# Reshaping a nanobody against an Arabidopsis Gnk2-homologous domain

A lone histidine stood out in this mostly helical site, with hydrophobic side chains on one side and two glutamates on the other. It belonged to our target, the Gnk2-homologous domain of putative cysteine-rich repeat secretory protein 19 from Arabidopsis thaliana.

The target sequence: PSAKNLIGNSISLEERLHLLNNLTKIAVTKIDKNIEGIKKPVLYAAGEKRLGTKSLYGMVQCSADLSVQGCNECMLYYIVHFQECWESKQGVRVLSRSCNFRYELYPF

The starting nanobody: QVQLVESGGGVVQPGRSLRLSCAASGFTSGILTMGWYRQAPGKQRELVARIIIKYDRTNYADSVKGRFTISRDNSKNTMYLQMNSLKPEDTAVYYCAALPLTSDGLLTMHWGQGTQVTVSS

All structures and outcomes came from comparing computed models, and none was measured. Residues are numbered sequentially along each chain, without antibody numbering, and belong to the binder unless labelled as the target's. Each trial was compared with the best design so far, the parent sequence.

## Trial 1: R50V

We began in CDR2, where Arg50 lay against target Gln83 and formed a salt bridge with target Glu87. With valine there, the design ranked far worse. No reliable pose emerged, plausibly because a short, neutral side chain could neither reach the glutamate nor balance its charge.

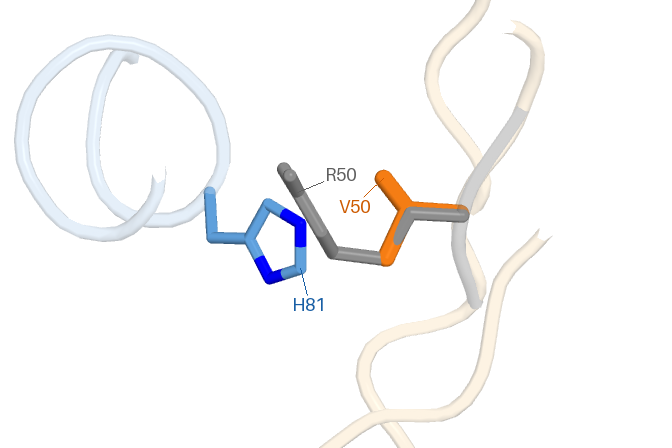
R50V near target His81, with the old binder laid onto the new pose, the old side chain gray, the new one orange and the target blue. Here and below, any dashes link polar atoms that lie close in one sampled model; the discussion ignores those that don't recur across predictions.

## Trial 2: Y55F

Tyr55 in CDR2 rested on target Tyr77, Val80 and His81. Removing its hydroxyl was predicted to weaken binding. Phenylalanine still touched the two target rings but lost the valine, so the hydroxyl may have helped position the side chain.

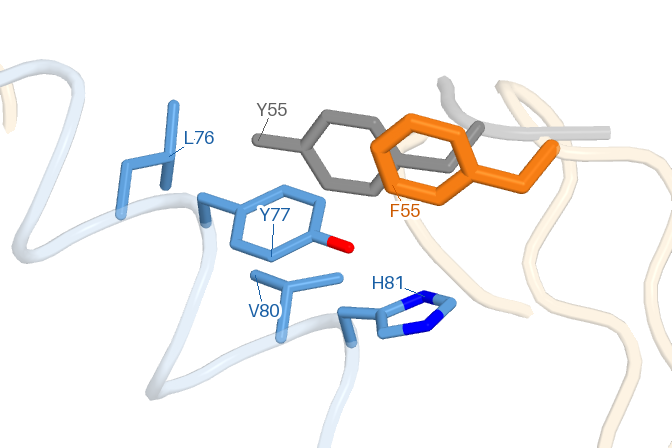
Y55F with target Leu76, Tyr77, Val80 and His81.

## Trial 3: L32Y

In CDR1, Leu32 only grazed target Leu76 and Val80. Tyrosine made a poorer predicted binder. It packed against both, but Lys54 lost target Leu76 and Tyr55 lost target Val80, suggesting that the large ring crowded CDR2.

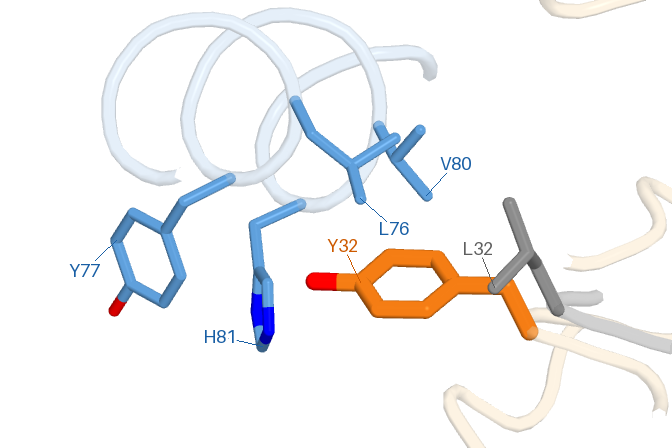
L32Y beside target Leu76, Tyr77, Val80 and His81.

## Trial 4: L32D

The same leucine, at the edge of target Leu76 and Val80, next became aspartate. This was predicted to destabilize the complex severely. The binder could not be placed with confidence; a likely cause was the cost of holding a charge against hydrophobic side chains.

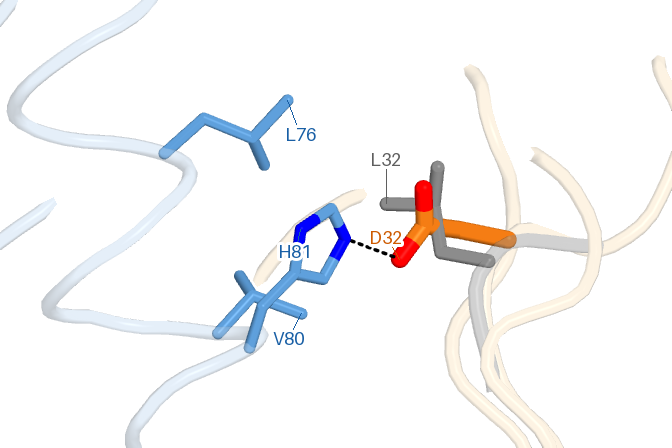
L32D with target Leu76, Val80 and His81.

## Trial 5: K54P and Y55F

Two CDR2 neighbours changed together: Lys54, which touched target Leu76, and Tyr55, which covered target Tyr77, Val80 and His81. The pair ranked far worse and left the pose uncertain. Y55F alone had cost less, so proline may have added strain to the loop.

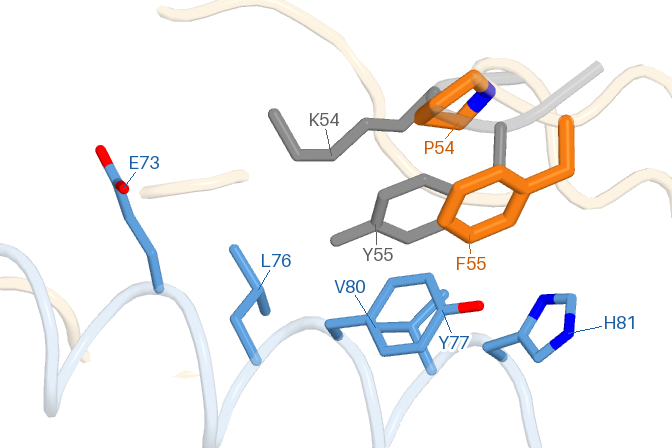
K54P and Y55F near target Glu73, Leu76, Tyr77, Val80 and His81.

## Trial 6: R50T

Threonine replaced Arg50, the partner of target Gln83 and Glu87. The result was a much poorer predicted binder, with no dependable pose. A small polar group apparently could not stand in for arginine's reach and charge.

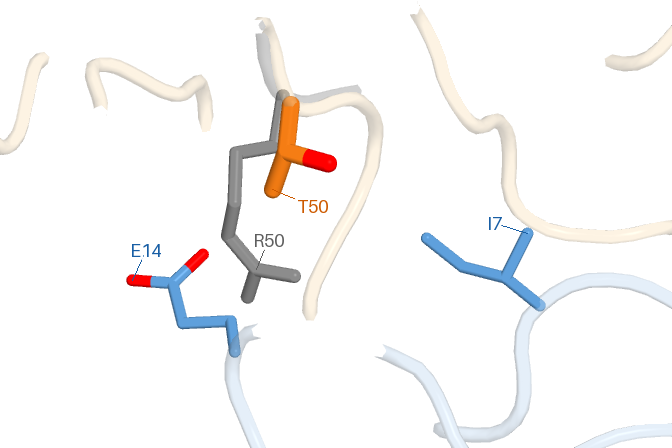
R50T with target Ile7 and Glu14, the old binder overlaid on the new pose.

## Trial 7: I52N and Y55D

Ile52 in CDR2 leaned on target His81, while Tyr55 spanned target Tyr77, Val80 and His81. Changing both left the ranking about level. The new residues only brushed the target, but Leu32 settled onto target Leu76 and Val80, perhaps compensating. The starting design remained the parent sequence.

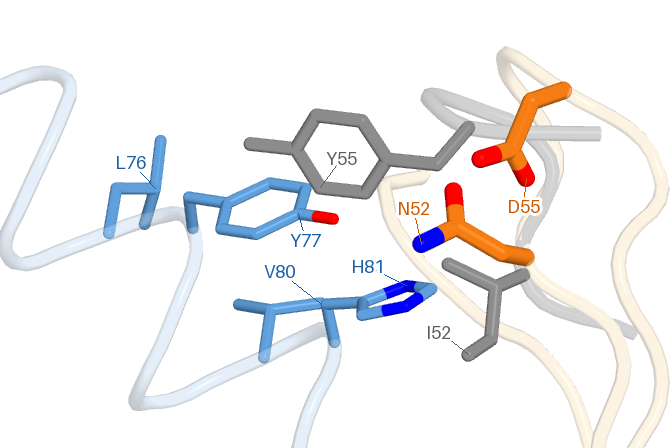
I52N and Y55D with target Leu76, Tyr77, Val80 and His81.

## Trial 8: L32D and T108V

Leu32 lightly touched target Leu76 and Val80, and Thr108 in CDR3 had no consistent partner. Together, the changes were predicted to weaken binding greatly. No trustworthy pose appeared, as with L32D alone, which made aspartate the likelier cause.

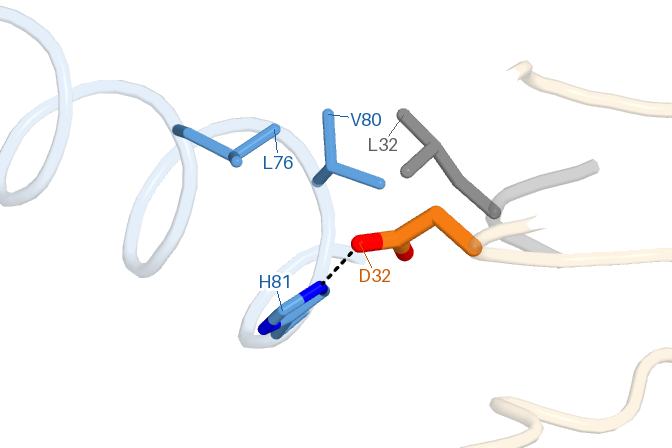
L32D beside target Leu76, Val80 and His81.

## Trial 9: I52N and R57K

Ile52 and Arg57 of CDR2 both contacted target His81, the arginine also through a hydrogen bond. This combination ranked better and became the parent sequence.

Asn52 now hydrogen-bonded to the backbone of target Val80. Lys57 lay against target His81, bonded to its backbone and formed a salt bridge with target Glu84. Backbone groups near the end of a helix often lack partners, which may explain why polar side chains suited this spot, although this trial could not divide the credit.

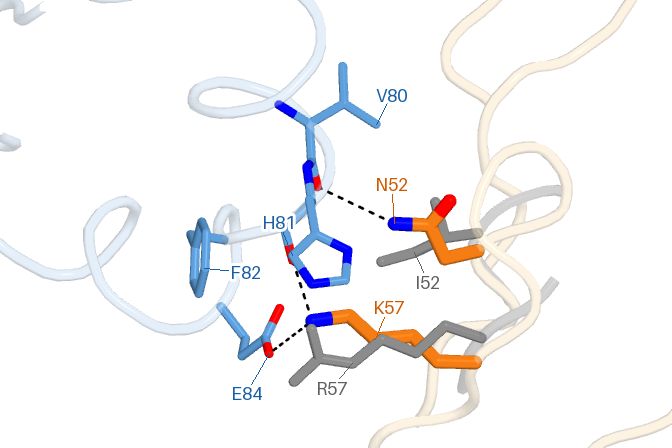
I52N and R57K with target Val80, His81, Phe82 and Glu84.

## Trial 10: Y55D

In the new parent sequence, Tyr55 still sat on target Tyr77, Val80 and His81. Aspartate was predicted to destabilize the complex. It found no lasting contact, and Asn52 lost its backbone bond. The ring probably supplied both packing and support for the loop; in trial 7, I52N may have offset its loss.

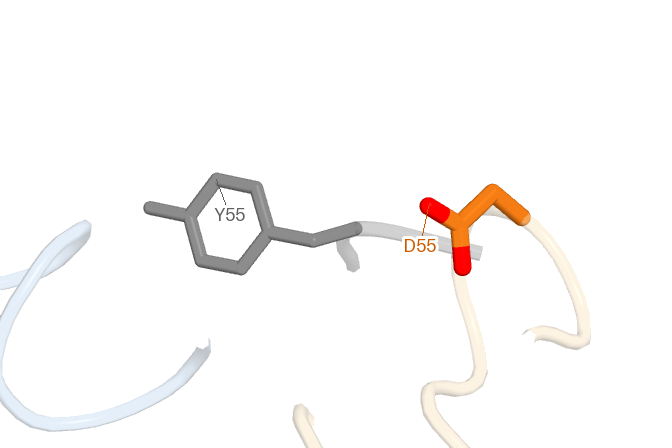
Y55D, with the old binder overlaid on the new pose and no target residue near enough to draw.

## Trial 11: N52S and Y55T

Smaller hydroxyl-bearing residues replaced Asn52, bonded to the backbone of target Val80, and Tyr55, seated on target Tyr77, Val80 and His81. The design ranked worse. Ser52 merely skimmed target His81, Thr55 held no steady contact, and Lys57 let go of that histidine. One or both replacements were probably too short.

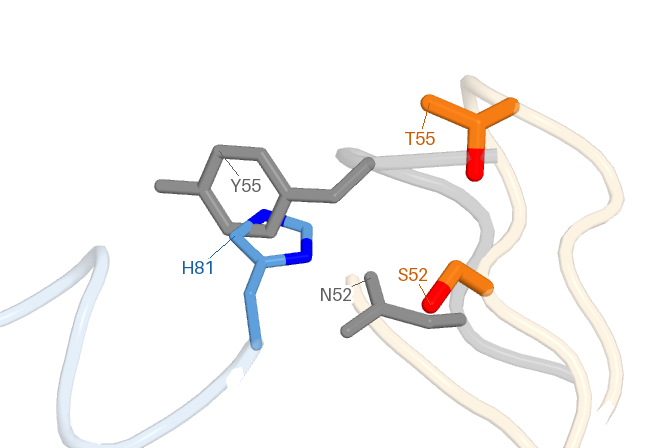
N52S and Y55T near target His81, the old binder overlaid on the new pose.

## Trial 12: R50H

By now Arg50 paired with both Glu84 and Glu87 of the target, besides touching its Gln83. Histidine gave a poorer predicted binder. It packed against and hydrogen-bonded to target Gln83 but made neither salt bridge, again pointing to a need for a long, positive side chain.

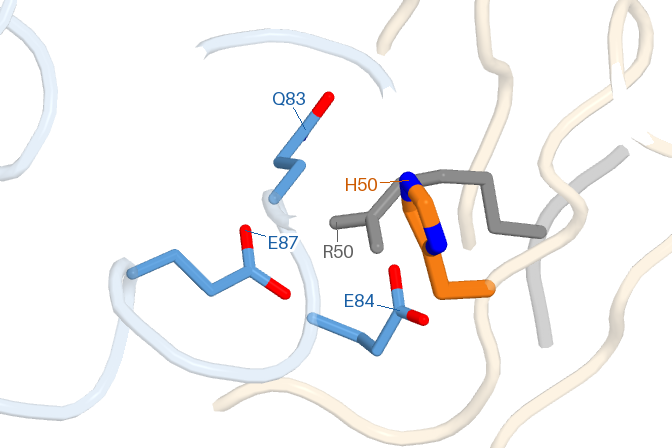
R50H with target Gln83, Glu84 and Glu87.

## Trial 13: N52I

Asn52, with its bond to the backbone of target Val80, reverted to isoleucine. The design ranked slightly worse. Ile52 returned to target His81, and Lys57 lost its bond to that residue's backbone. This isolated a small advantage for asparagine, probably from hydrogen bonding.

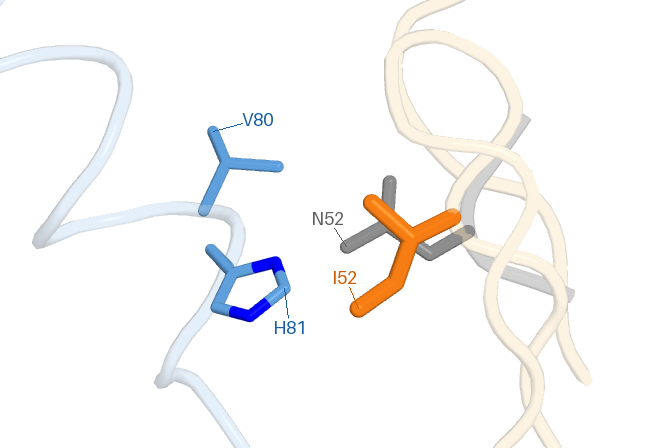
N52I beside target Val80 and His81.

## Trial 14: K57T

Lys57 engaged target His81 and Glu84. With threonine, predicted binding was essentially unchanged, and lysine stayed. Thr57 hardly reached the histidine and made no salt bridge, so either those contacts mattered little or new framework contacts, such as Leu47 on target Glu87, made up for them.

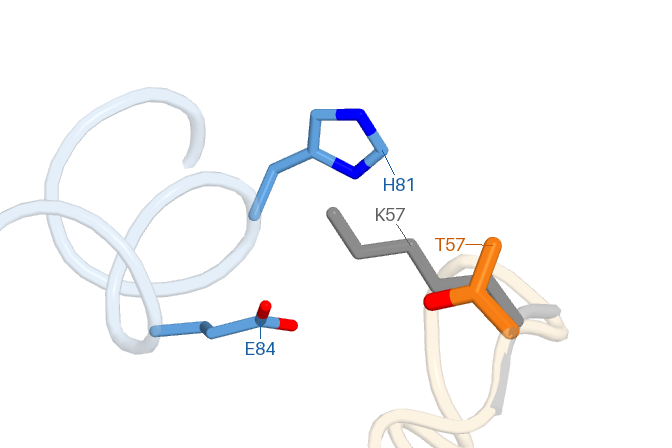
K57T with target His81 and Glu84.

## Trial 15: T28I

Thr28 in CDR1 had no persistent contact with the target. Isoleucine was predicted to strengthen binding and was carried forward. It had no such contact either, but Tyr55 gained a hydrogen bond to the backbone of target Tyr77, and Leu99 met target Val80. The effect seemed indirect, perhaps through loop shape.

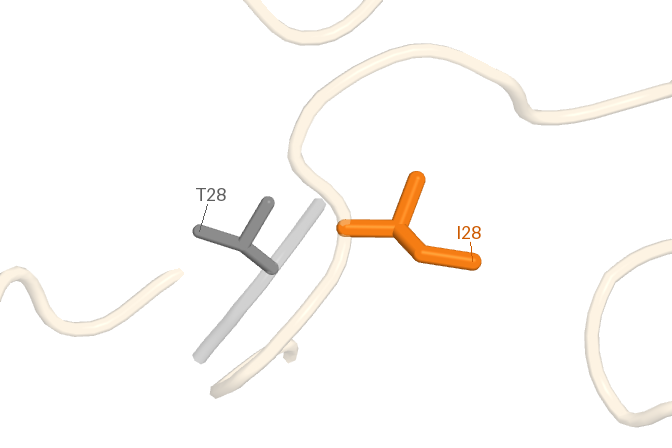
T28I, with the old binder overlaid on the new pose and no target residue in drawing range.

## Trial 16: S103T

Ser103 in CDR3 likewise lacked a regular partner. Threonine ranked about the same and was not kept. It too stayed clear of the target, and the contacts gained and lost elsewhere apparently balanced.

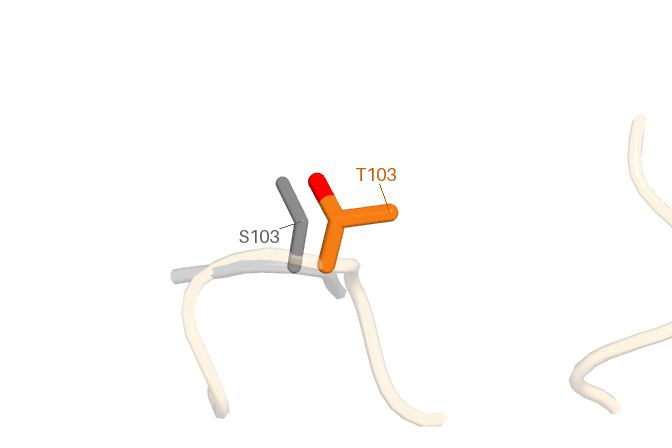
S103T, with no target residue close enough to show.

## Trial 17: L32Q

Leu32 now rested on target Leu76 and Val80. Glutamine was predicted to weaken binding. It kept only the valine contact, while Asn52 and Tyr55 lost their bonds to the target backbone. Together with tyrosine and aspartate, it suggested that this patch preferred a medium-sized, nonpolar partner.

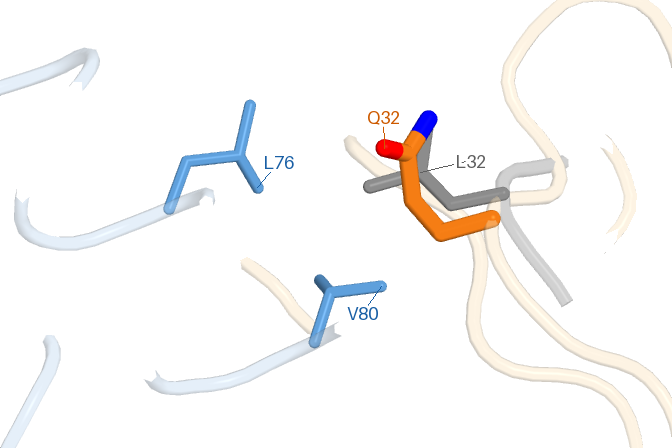
L32Q against target Leu76 and Val80.

## Trial 18: T108V

Thr108, still without a steady target contact, became valine, this time alone. The design ranked slightly better, and the change was kept. Val108 gained no partner and Tyr55 lost its bond to target Tyr77, so the contacts did not explain the gain.

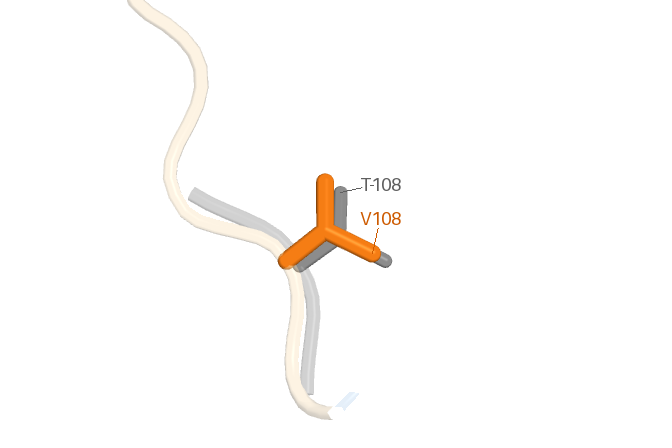
T108V, with no target residue near enough to draw.

## What this target wants from a binder

The best design carried T28I, I52N, R57K and T108V. It ranked far better than the start, with a confidently predicted interface.

Its sequence: QVQLVESGGGVVQPGRSLRLSCAASGFISGILTMGWYRQAPGKQRELVARINIKYDKTNYADSVKGRFTISRDNSKNTMYLQMNSLKPEDTAVYYCAALPLTSDGLLVMHWGQGTQVTVSS

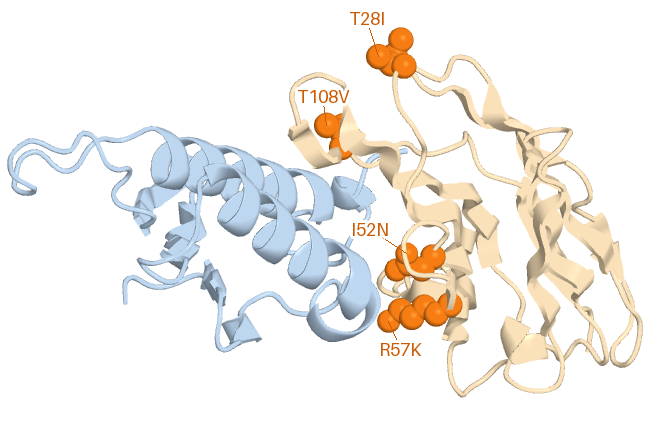
The final complex, with the target pale blue, the binder pale orange and the changed side chains as orange spheres.

The predictions favored a long, positive side chain at position 50, with arginine facing target Glu84 and Glu87. They also favored leucine at 32 against target Val80, tyrosine at 55 across target Tyr77, Val80 and His81, and, more modestly, asparagine at 52 for the target backbone. Position 57 tolerated lysine or threonine. Isoleucine at 28 and, slightly, valine at 108 helped without steady contact.

Other parts of the modelled interface were never varied. In CDR3, Leu101, Leu107 and Met109 covered hydrophobic target residues, and Leu106 met target Asn21. Tyr37, Asn59 and Trp111 hydrogen-bonded to target Glu87, Glu84 and Glu14, respectively.

The predictions argued against shortening Arg50, putting charge, polarity or bulk at 32, and trimming Tyr55, especially alongside proline at 54.